The target is the DUF6415 family natural product biosynthesis protein from Streptomyces niveus.

Target sequence: MCTASETVALVLDEEGPVLDSDDVSDLTARLRGHVPELVPLADGVSPNFAALHAAVAEGRRLAEQEAPAGDVLRRDHLRRLATAVQKILNQLDGTPAVFLHPQSLPFPSAAEATA

Starting minibinder sequence: SEEERRKREEAVKALKELKEKLSEMLRRGELDKEKISRLMREAYEKLKELSPNLAEALHKLIEAFEKAPPGEVSATVVDVIIRFIQAAIEAIEA

In silico complex, binder last:
């Protein structure tokens, strides 16, 4: 079983092994699968968090893009997709602190919007 | 106060126990939706006694998890739940 967090770590680890062409293809496919798994959680937990929904929209855009031709562009696309998924995960991780301390957000929080 | 300290310790203990159980289920690949829901709701009840706001956040996560279509529970979803619980523990202990 491979989680989105594990897949992102494999892609973004600058000290990790060099990814061959099959690895790039496999990890891209995994991240494309991870994005739709995260969407219902993002919608349910934080329907009004603009930053979370922007991260989700970017992740979906990149996941729906056809992989570009050429090794350099394919690796760049993979890195961008992994970065987008990491942003979604980071936003979800931040949710408990937001609910405990609503003033910690740069904008009015979803907790206030539910009034 | 002594009661407030006790409630915090109980909530943290419940959250840590939940995290451990979910982590083990994830490692074994044995993800049972009904069992996960039940464990999360048990932790929710303890958290609600300490912090209604944080408990509401957990409640929304539970509802999102339960709304997912029937079928195999995603390892990614369980990992997100585990990370949320860890973040909640850190917020309480800060």
């Amino acid at each position: 079983m491979c989680t989105a967090s594990e897949t992102v770590a494999l892609v973004l680890d600058e000290e990790g092994p060099v990814l061959d062409s099959d690895d790039v293809s496999d990890l891209t496919a995994r991240l494309r699968g991870h994005v739709p798994e995260l969407v219902p959680l993002a919608d349910g937990v934080s329907p009004n968090f603009a930053a979370l929904h922007a991260a989700v929209a970017e992740g979906r855009r990149l996941a729906e893009q056809e992989a570009p031709a050429g090794d350099v562009l394919r690796r760049d696309h993979l890195r961008r997709l992994a970065t987008a998924v990491q942003k979604i995960l980071n936003q979800l991780d931040g949710t408990p602190a937001v609910f405990l301390h609503p003033q910690s957000l740069p904008f009015p929080s979803a907790a206030e919007a539910t009034a | 106060s002594e009661e407030e300290r006790r409630k915090r310790e109980e909530a943290v203990k419940a959250l840590k126990e939940l995290k451990e159980k979910l982590s083990e289920m994830l490692r074994r690949g044995e993800l049972d939706k009904e069992k996960i829901s039940r464990l999360m709701r048990e932790a929710y009840e303890k958290l609600k006694e300490l912090s209604p706001n944080l408990a509401e956040a957990l409640h929304k996560l539970i509802e999102a998890f339960e709304k997912a279509p029937p079928g195999e529970v995603s390892a990614t979803v369980v990992d997100v739940i585990i990370r949320f619980i860890q973040a909640a523990i850190e917020a309480i202990e800060a």

All structures and binding effects described here are computed rather than measured.

## Design 1: positions 61, 64 and 79

Placed in the starting binder, our first parent, p.Leu61Tyr/p.Ala64Met/p.Asp79Arg shifts predicted binding very unfavorably. In the parent, Leu61 on helix 3 rests against target Leu41, Ala64 grazes target Pro40 and Leu41, and Asp79 on helix 4 meets target Thr3. The variant has no reliable modelled pose. Crowding or the charge reversal could be responsible, but the two cannot be separated here. The parent stays.

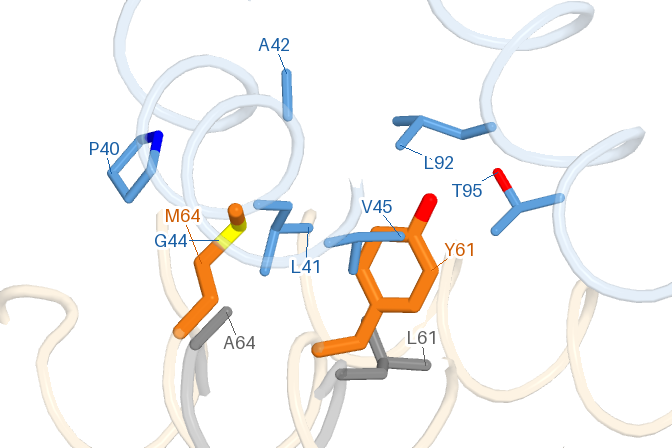
Binder p.Leu61Tyr/p.Ala64Met is overlaid on the parent's pose, with old side chains gray, new ones orange, and target residues including Pro40, Leu41 and Val45 blue. Here and below, any dashes link polar atoms that lie close in one sampled model; the discussion ignores those that don't recur across predictions.

## Design 2: positions 26, 51 and 91

With p.Leu26Val/p.Ser51Asn/p.Ala91Lys on the binder, predicted affinity decreases relative to the parent. Leu26 on helix 1 reaches target Thr3, whereas the shorter valine only brushes target Met1. Binder Ser51 and Ala91 each lightly touch target Leu100, and neither replacement holds a steady contact. These losses may outweigh a new contact between binder Val77 and target Glu37. The mutations are dropped.

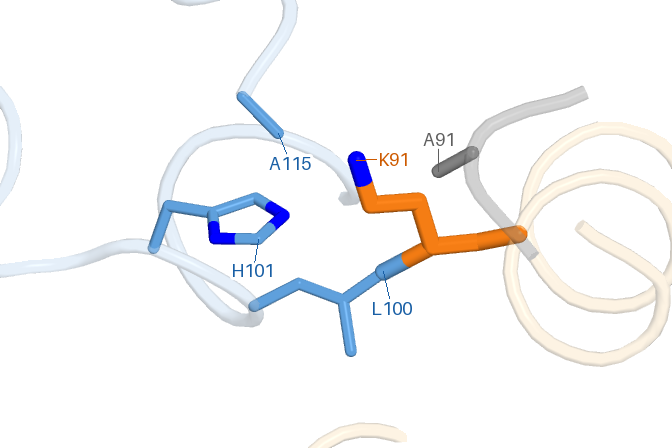
Binder p.Ala91Lys is shown with target Leu100, His101 and Ala115.

## Design 3: position 91

If p.Ala91Leu is made, binding is predicted to be far better. Alanine at this helix 4 position scarcely reaches target Leu100, while leucine lies against target Pro96, Ala97 and Leu100. The larger side chain probably buries more nonpolar surface, outweighing the loosened contact between binder Ala75 and target Met1. This design becomes the parent.

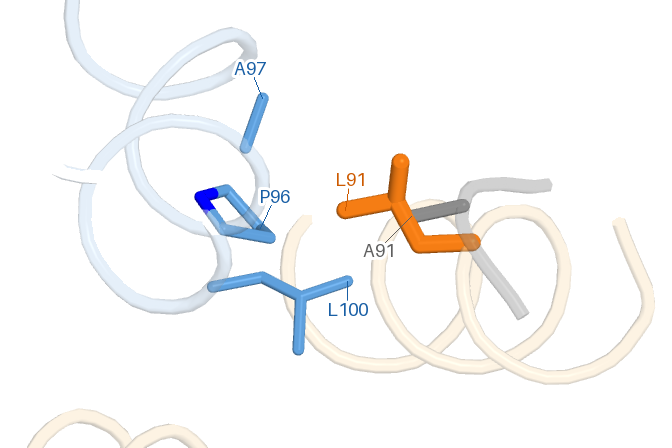
Binder p.Ala91Leu is shown with target Pro96, Ala97 and Leu100.

## Design 4: positions 31, 64 and 80

Following p.Leu31Phe/p.Ala64Phe/p.Val80Phe, computed binding is greatly reduced. The parent's loop residue Leu31 only skims target Met1, but Ala64 already fits against target Pro40 and Leu41, and Val80 against target Leu41 and Leu92. The variant cannot be placed with confidence. Phenylalanine is nonpolar like these surfaces, but its ring may not fit where smaller groups already touch. We keep the parent.

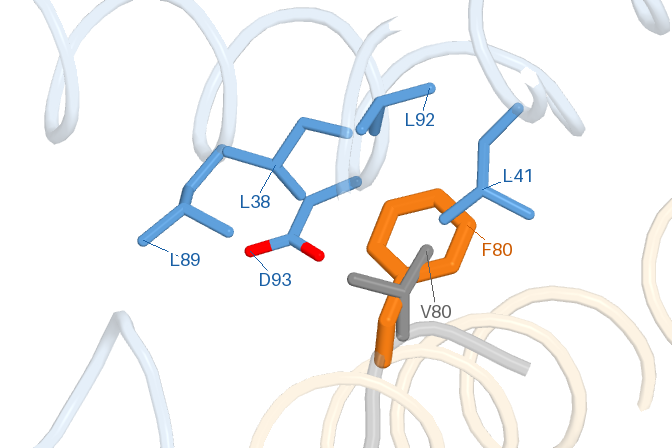
Binder p.Val80Phe is overlaid on the parent's pose near target Leu38, Leu41, Leu89 and Leu92.

## Design 5: positions 75, 79 and 91

The predicted effect of p.Ala75Glu/p.Asp79Phe/p.Leu91Glu is to reduce binding sharply. Along the parent's helix 4, Ala75 grazes target Met1 and Thr3, Asp79 contacts target Thr3, and Leu91 covers target Pro96, Ala97 and Leu100. No dependable complex emerges for the variant. A carboxylate should suit the nonpolar patch under Leu91 poorly, though the other mutations may contribute. None is kept.

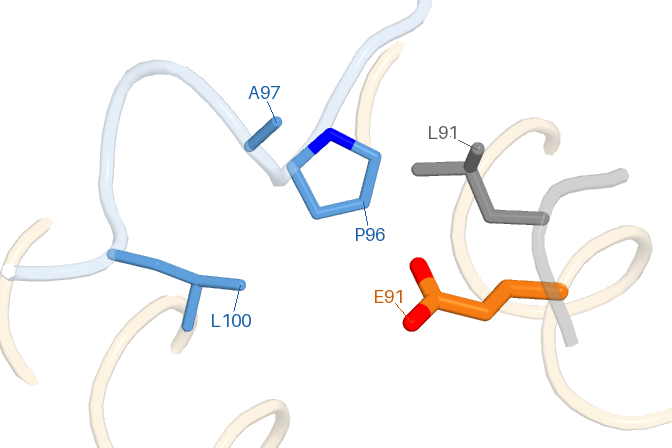
Binder p.Leu91Glu is shown with target Pro96, Ala97 and Leu100.

## Design 6: positions 29, 84 and 88

The combination p.Gly29Ala/p.Phe84Ser/p.Ala88Leu is expected to be highly detrimental to binding. Binder Ala29, in a loop, meets target Met1 more fully than glycine does. On helix 4, however, Phe84's packing against target Thr95 and Pro96 gives way to glancing serine contacts with target Leu92 and Pro96, and Leu88 loses alanine's faint touch on target Pro96.

The pose shifts. Binder Lys60 finds target Phe99 and binder Ala75 finds target Met1, but binder Leu54, Lys60 and Leu61 leave target Pro96, Gly44 and Leu41, respectively. Loss of the ring is a plausible cause, though not an isolated one. The parent stays.

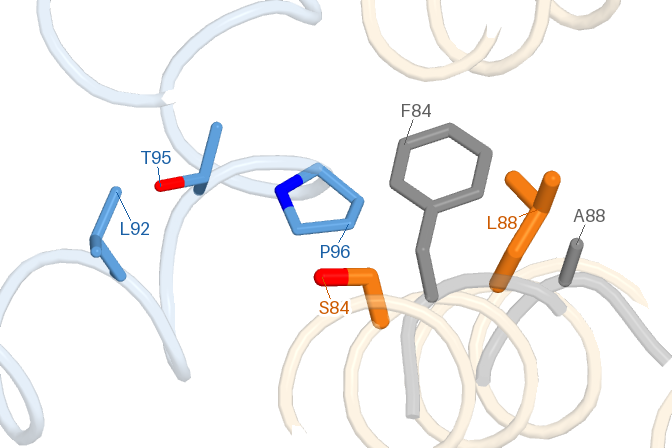
Binder p.Phe84Ser/p.Ala88Leu is shown with target Leu92, Thr95 and Pro96.

## Design 7: position 61

Placed in the parent, p.Leu61Glu moves predicted binding in a strongly unfavorable direction. Binder Leu61 sits against target Leu41 and Val45, and with glutamate no convincing pose is found. The likely reason is the cost of stripping water from a charge beside side chains that offer no polar partner. Leucine is retained.

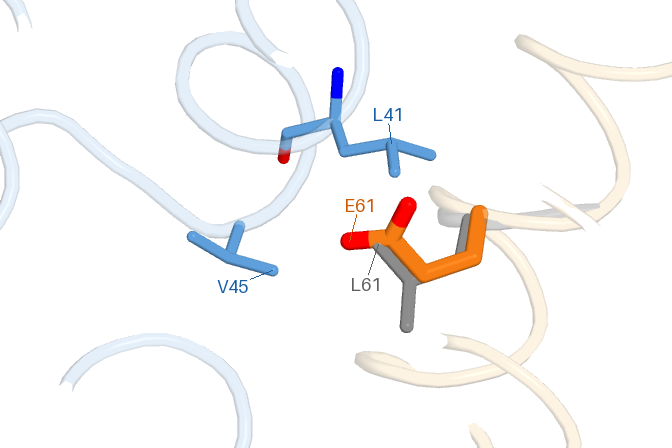
Binder p.Leu61Glu is overlaid on the parent's pose beside target Leu41 and Val45.

## Design 8: position 61

With p.Leu61Gly on the binder, computed affinity falls below the parent's. Leucine's packing with target Leu41 and Val45 dwindles to a marginal contact with Leu41. Glycine probably leaves a gap and may also loosen helix 3. Removing the side chain nevertheless appears less costly than giving it a negative charge. The parent is unchanged.

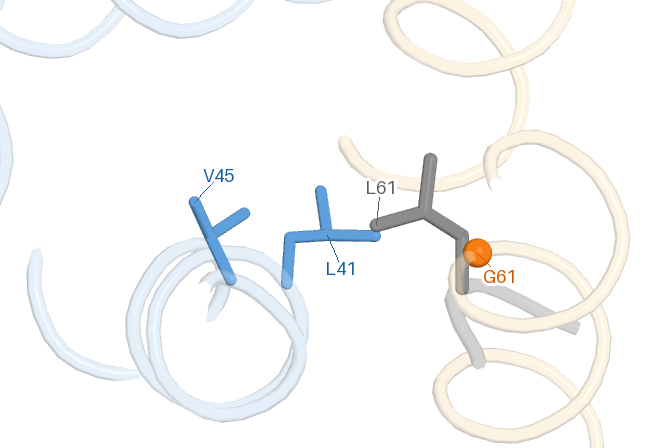
Binder p.Leu61Gly is shown with target Leu41 and Val45.

## Design 9: position 79

If p.Asp79Asn is made, binding is expected to be far poorer. Binder Asp79 lies against target Thr3, while the asparagine variant has no trustworthy pose. The two side chains are nearly the same size, which suggests that the charge or hydrogen-bonding pattern of the carboxylate matters. The parent's contact alone does not explain so large an effect. The mutation is discarded.

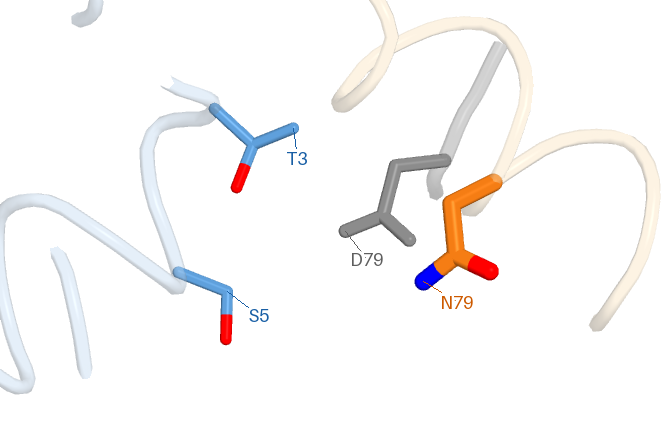
Binder p.Asp79Asn is shown with target Thr3 and Ser5.

## Design 10: positions 54, 61 and 83

Following p.Leu54Glu/p.Leu61Ile/p.Arg83Ala, predicted binding drops steeply. In the parent, Leu54 contacts target Pro96 and Leu100, and Leu61 contacts target Leu41 and Val45. Binder Arg83 hydrogen-bonds to target Ser5 and forms a salt bridge with target Asp93. The variant's placement is uncertain. A charge on a nonpolar patch, altered branching and the missing salt bridge could each contribute. We keep the parent.

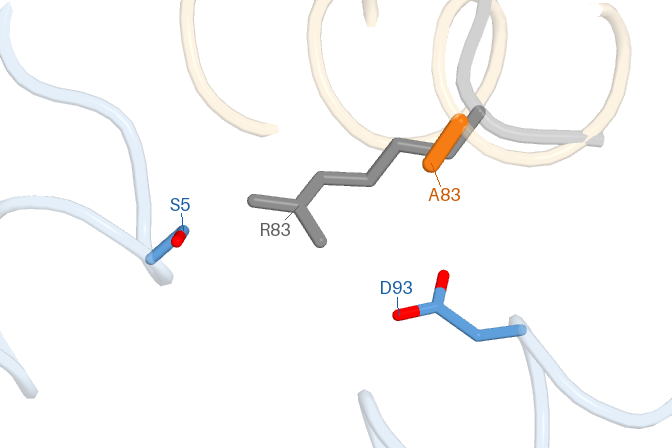
Binder p.Arg83Ala is overlaid on the parent's pose beside target Ser5 and Asp93.

## Design 11: positions 74, 83 and 84

The computed effect of p.Ser74Lys/p.Arg83Gln/p.Phe84Glu is to weaken binding greatly. The parent's loop residue Ser74 hydrogen-bonds to target Glu37, Arg83 engages target Ser5 and Asp93, and Phe84 covers target Thr95 and Pro96. The variant yields no reliable complex, so we can only reason from chemistry: glutamine cannot form a salt bridge, and glutamate is a poor substitute for a nonpolar ring. Nothing is carried forward.

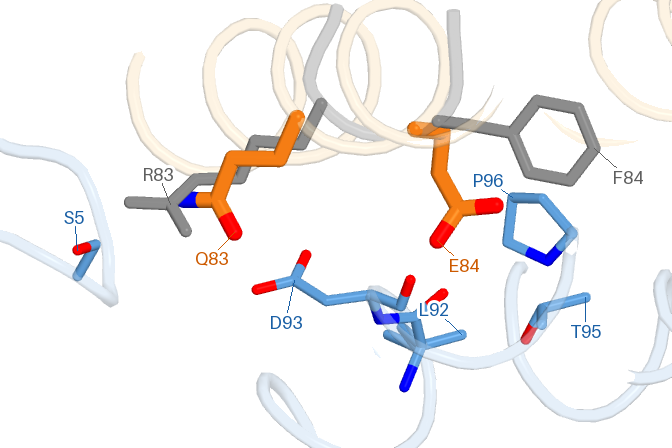
Binder p.Arg83Gln/p.Phe84Glu is overlaid on the parent's pose near target Ser5, Asp93, Thr95 and Pro96.

## Design 12: positions 51, 74 and 80

The combination p.Ser51Glu/p.Ser74Thr/p.Val80Leu is predicted to be very harmful to binding. In the parent, Ser51 brushes target Leu100, Ser74 hydrogen-bonds to target Glu37, and Val80 nestles against target Leu41 and Leu92. The variant has no well-defined pose. The new charge may be responsible, or even these modest enlargements at positions 74 and 80 may be too much. The parent stays.

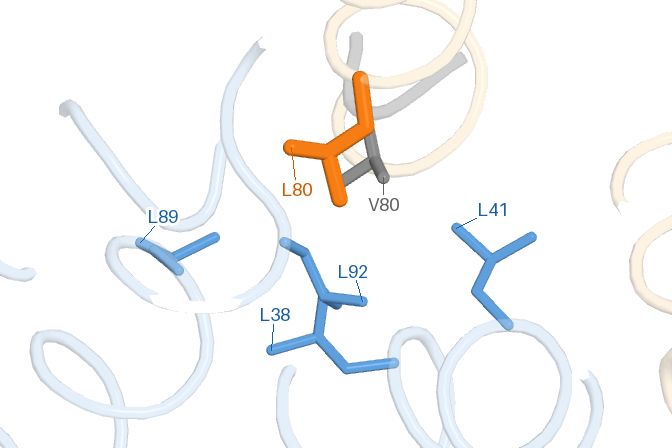
Binder p.Val80Leu is shown with target Leu38, Leu41, Leu89 and Leu92.

## Design 13: positions 68, 75 and 79

Placed in the parent, p.Ala68Leu/p.Ala75Pro/p.Asp79Glu shifts predicted binding favorably. Binder Leu68 reaches from a loop to target Pro40, where alanine has no steady contact, and Pro75 firms up a faint contact with target Met1. Binder Glu79 keeps aspartate's contact with target Thr3, extends to target Ser5, and hydrogen-bonds to both, including the Ser5 backbone. The same charge on a longer arm seems to suit these donors, although no mutation is tested alone.

Elsewhere, binder Asn53 gains target Leu100, and binder Glu56 and Lys60 gain target Phe99. Binder Lys60 and Ala64 leave target Gly44 and Pro40, respectively, and binder Arg83 loses its hydrogen bond to target Ser5. This design becomes the parent.

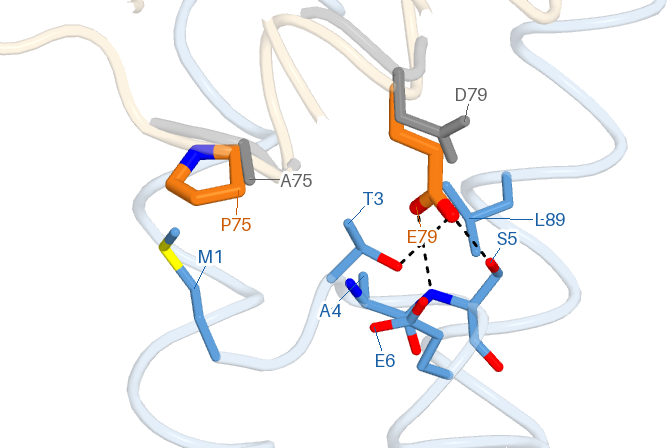
Binder p.Ala75Pro/p.Asp79Glu is shown with target residues including Met1, Thr3 and Ser5.

## Design 14: position 84

With p.Phe84Ile on the binder, predicted affinity decreases greatly. Isoleucine keeps phenylalanine's contact with target Pro96 but loses target Thr95. Binder Ala88 now meets target Pro96, yet binder Asn53, Leu54 and Glu56 lose target Leu100, Pro96 and Phe99, respectively. Hydrophobicity alone appears insufficient, and the ring's size and shape may help seat neighboring helix 3. Phenylalanine is retained.

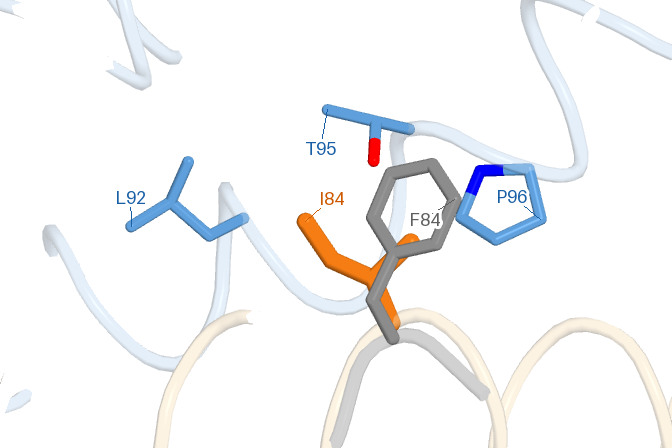
Binder p.Phe84Ile is shown with target Leu92, Thr95 and Pro96.

## Design 15: positions 53, 60 and 88

If p.Asn53Gln/p.Lys60Asn/p.Ala88Ile is made, binding is expected to be better. On helix 3, Lys60 lies against target Val45 and Phe99, whereas Asn60 gives up Phe99, stays against Val45 and hydrogen-bonds to its backbone. Binder Ile88 settles onto target Pro96, which alanine only grazes, and binder Phe84 gains target Val45.

In return, binder Gln53 merely skims target Phe99 and Leu100, where asparagine sits against Leu100, and binder Leu26 leaves target Thr3. The added hydrogen bond and nonpolar packing plausibly outweigh these losses, though individual contributions are unknown. All three mutations pass into the new parent.

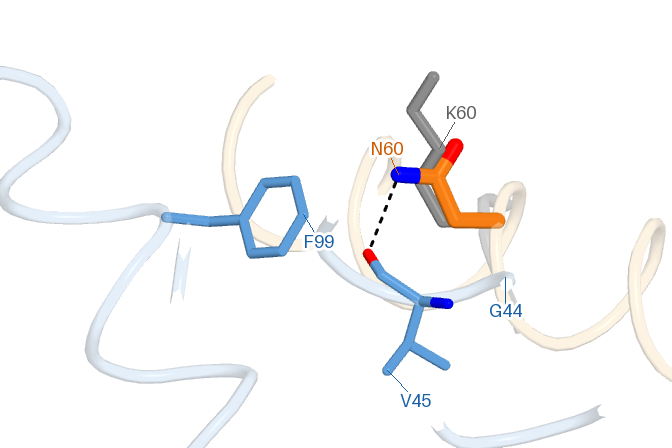
Binder p.Lys60Asn is shown with target Gly44, Val45 and Phe99.

## Design 16: position 68

The mutation p.Leu68Arg does essentially nothing to predicted binding. Leucine's contact with target Pro40 is exchanged for a hydrogen bond from arginine to the backbone of target Glu37, while binder Ser74 loses its packing against that glutamate. Gain and loss appear to balance, suggesting that this loop position accepts different chemistries. The parent keeps Leu68.

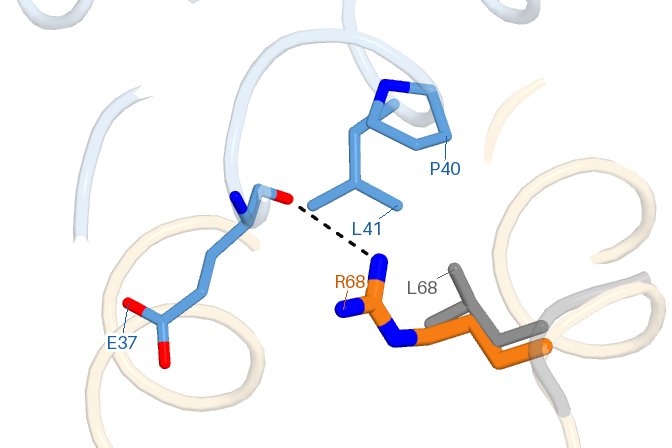
Binder p.Leu68Arg is shown with target Glu37, Pro40 and Leu41.

## Design 17: position 61

The mutation p.Leu61His is expected to be detrimental to binding. In this parent, Leu61 sits against target Val45, whereas histidine makes only slight contact with target Leu41, Val45 and Thr95. Binder Asn60, Ala64 and Ser74 also lose packing with target Val45, Gly44 and Glu37, respectively. A flat, polar ring probably matches this aliphatic surface less well than leucine does. The parent stays.

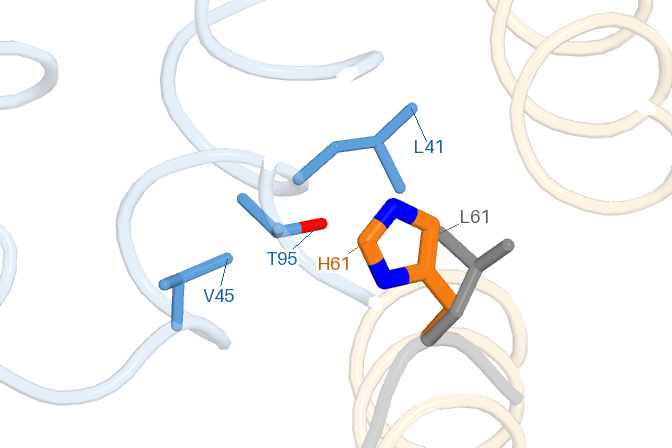
Binder p.Leu61His is shown with target Leu41, Val45 and Thr95.

## What this target wants from a binder

Design 15 is the best overall and is predicted to bind far better than the starting binder, with a confidently modelled interface. It carries p.Asn53Gln/p.Lys60Asn/p.Ala68Leu/p.Ala75Pro/p.Asp79Glu/p.Ala88Ile/p.Ala91Leu.

Final sequence: SEEERRKREEAVKALKELKEKLSEMLRRGELDKEKISRLMREAYEKLKELSPQLAEALHNLIEAFEKLPPGEVSPTVVEVIIRFIQAIIELIEA

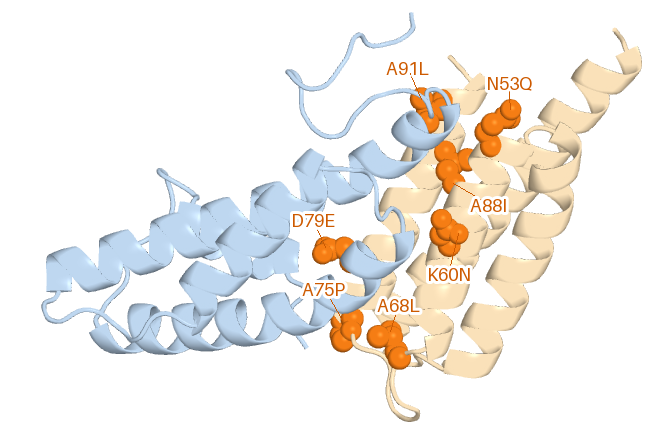
The whole final complex is shown with the target pale blue, the binder pale orange, and side chains that differ from the start as orange spheres.

The predictions favor nonpolar coverage of two target patches by binder helices 3 and 4. Around target Pro96 and Leu100, single mutations support leucine at binder position 91 and phenylalanine at 84, with Leu54, Ala87 and Ile88 packing alongside. Around target Leu41 and Val45, they support leucine at binder position 61, accompanied in the model by the compact Ala64, Val77 and Val80.

Polar contacts complete the modelled interface. Binder position 79 appears to need a carboxylate, and glutamate reaches target Thr3 and Ser5. Binder Asn60 bonds to the backbone of target Val45, Ser74 to target Glu37, and Thr76 to target Ala4, His34 and Glu37, while Arg83 pairs with target Asp93. None of these last four binder residues is tested alone. Binder position 68 is more permissive, taking leucine or arginine about equally well.

The predictions disfavor glutamate, glycine or histidine at binder position 61, asparagine at 79, and loss of the ring at 84. Less certainly, since the evidence comes from combined mutations, they also disfavor extra bulk at 64 and 80, charges at 54 and 91, and removal of Arg83.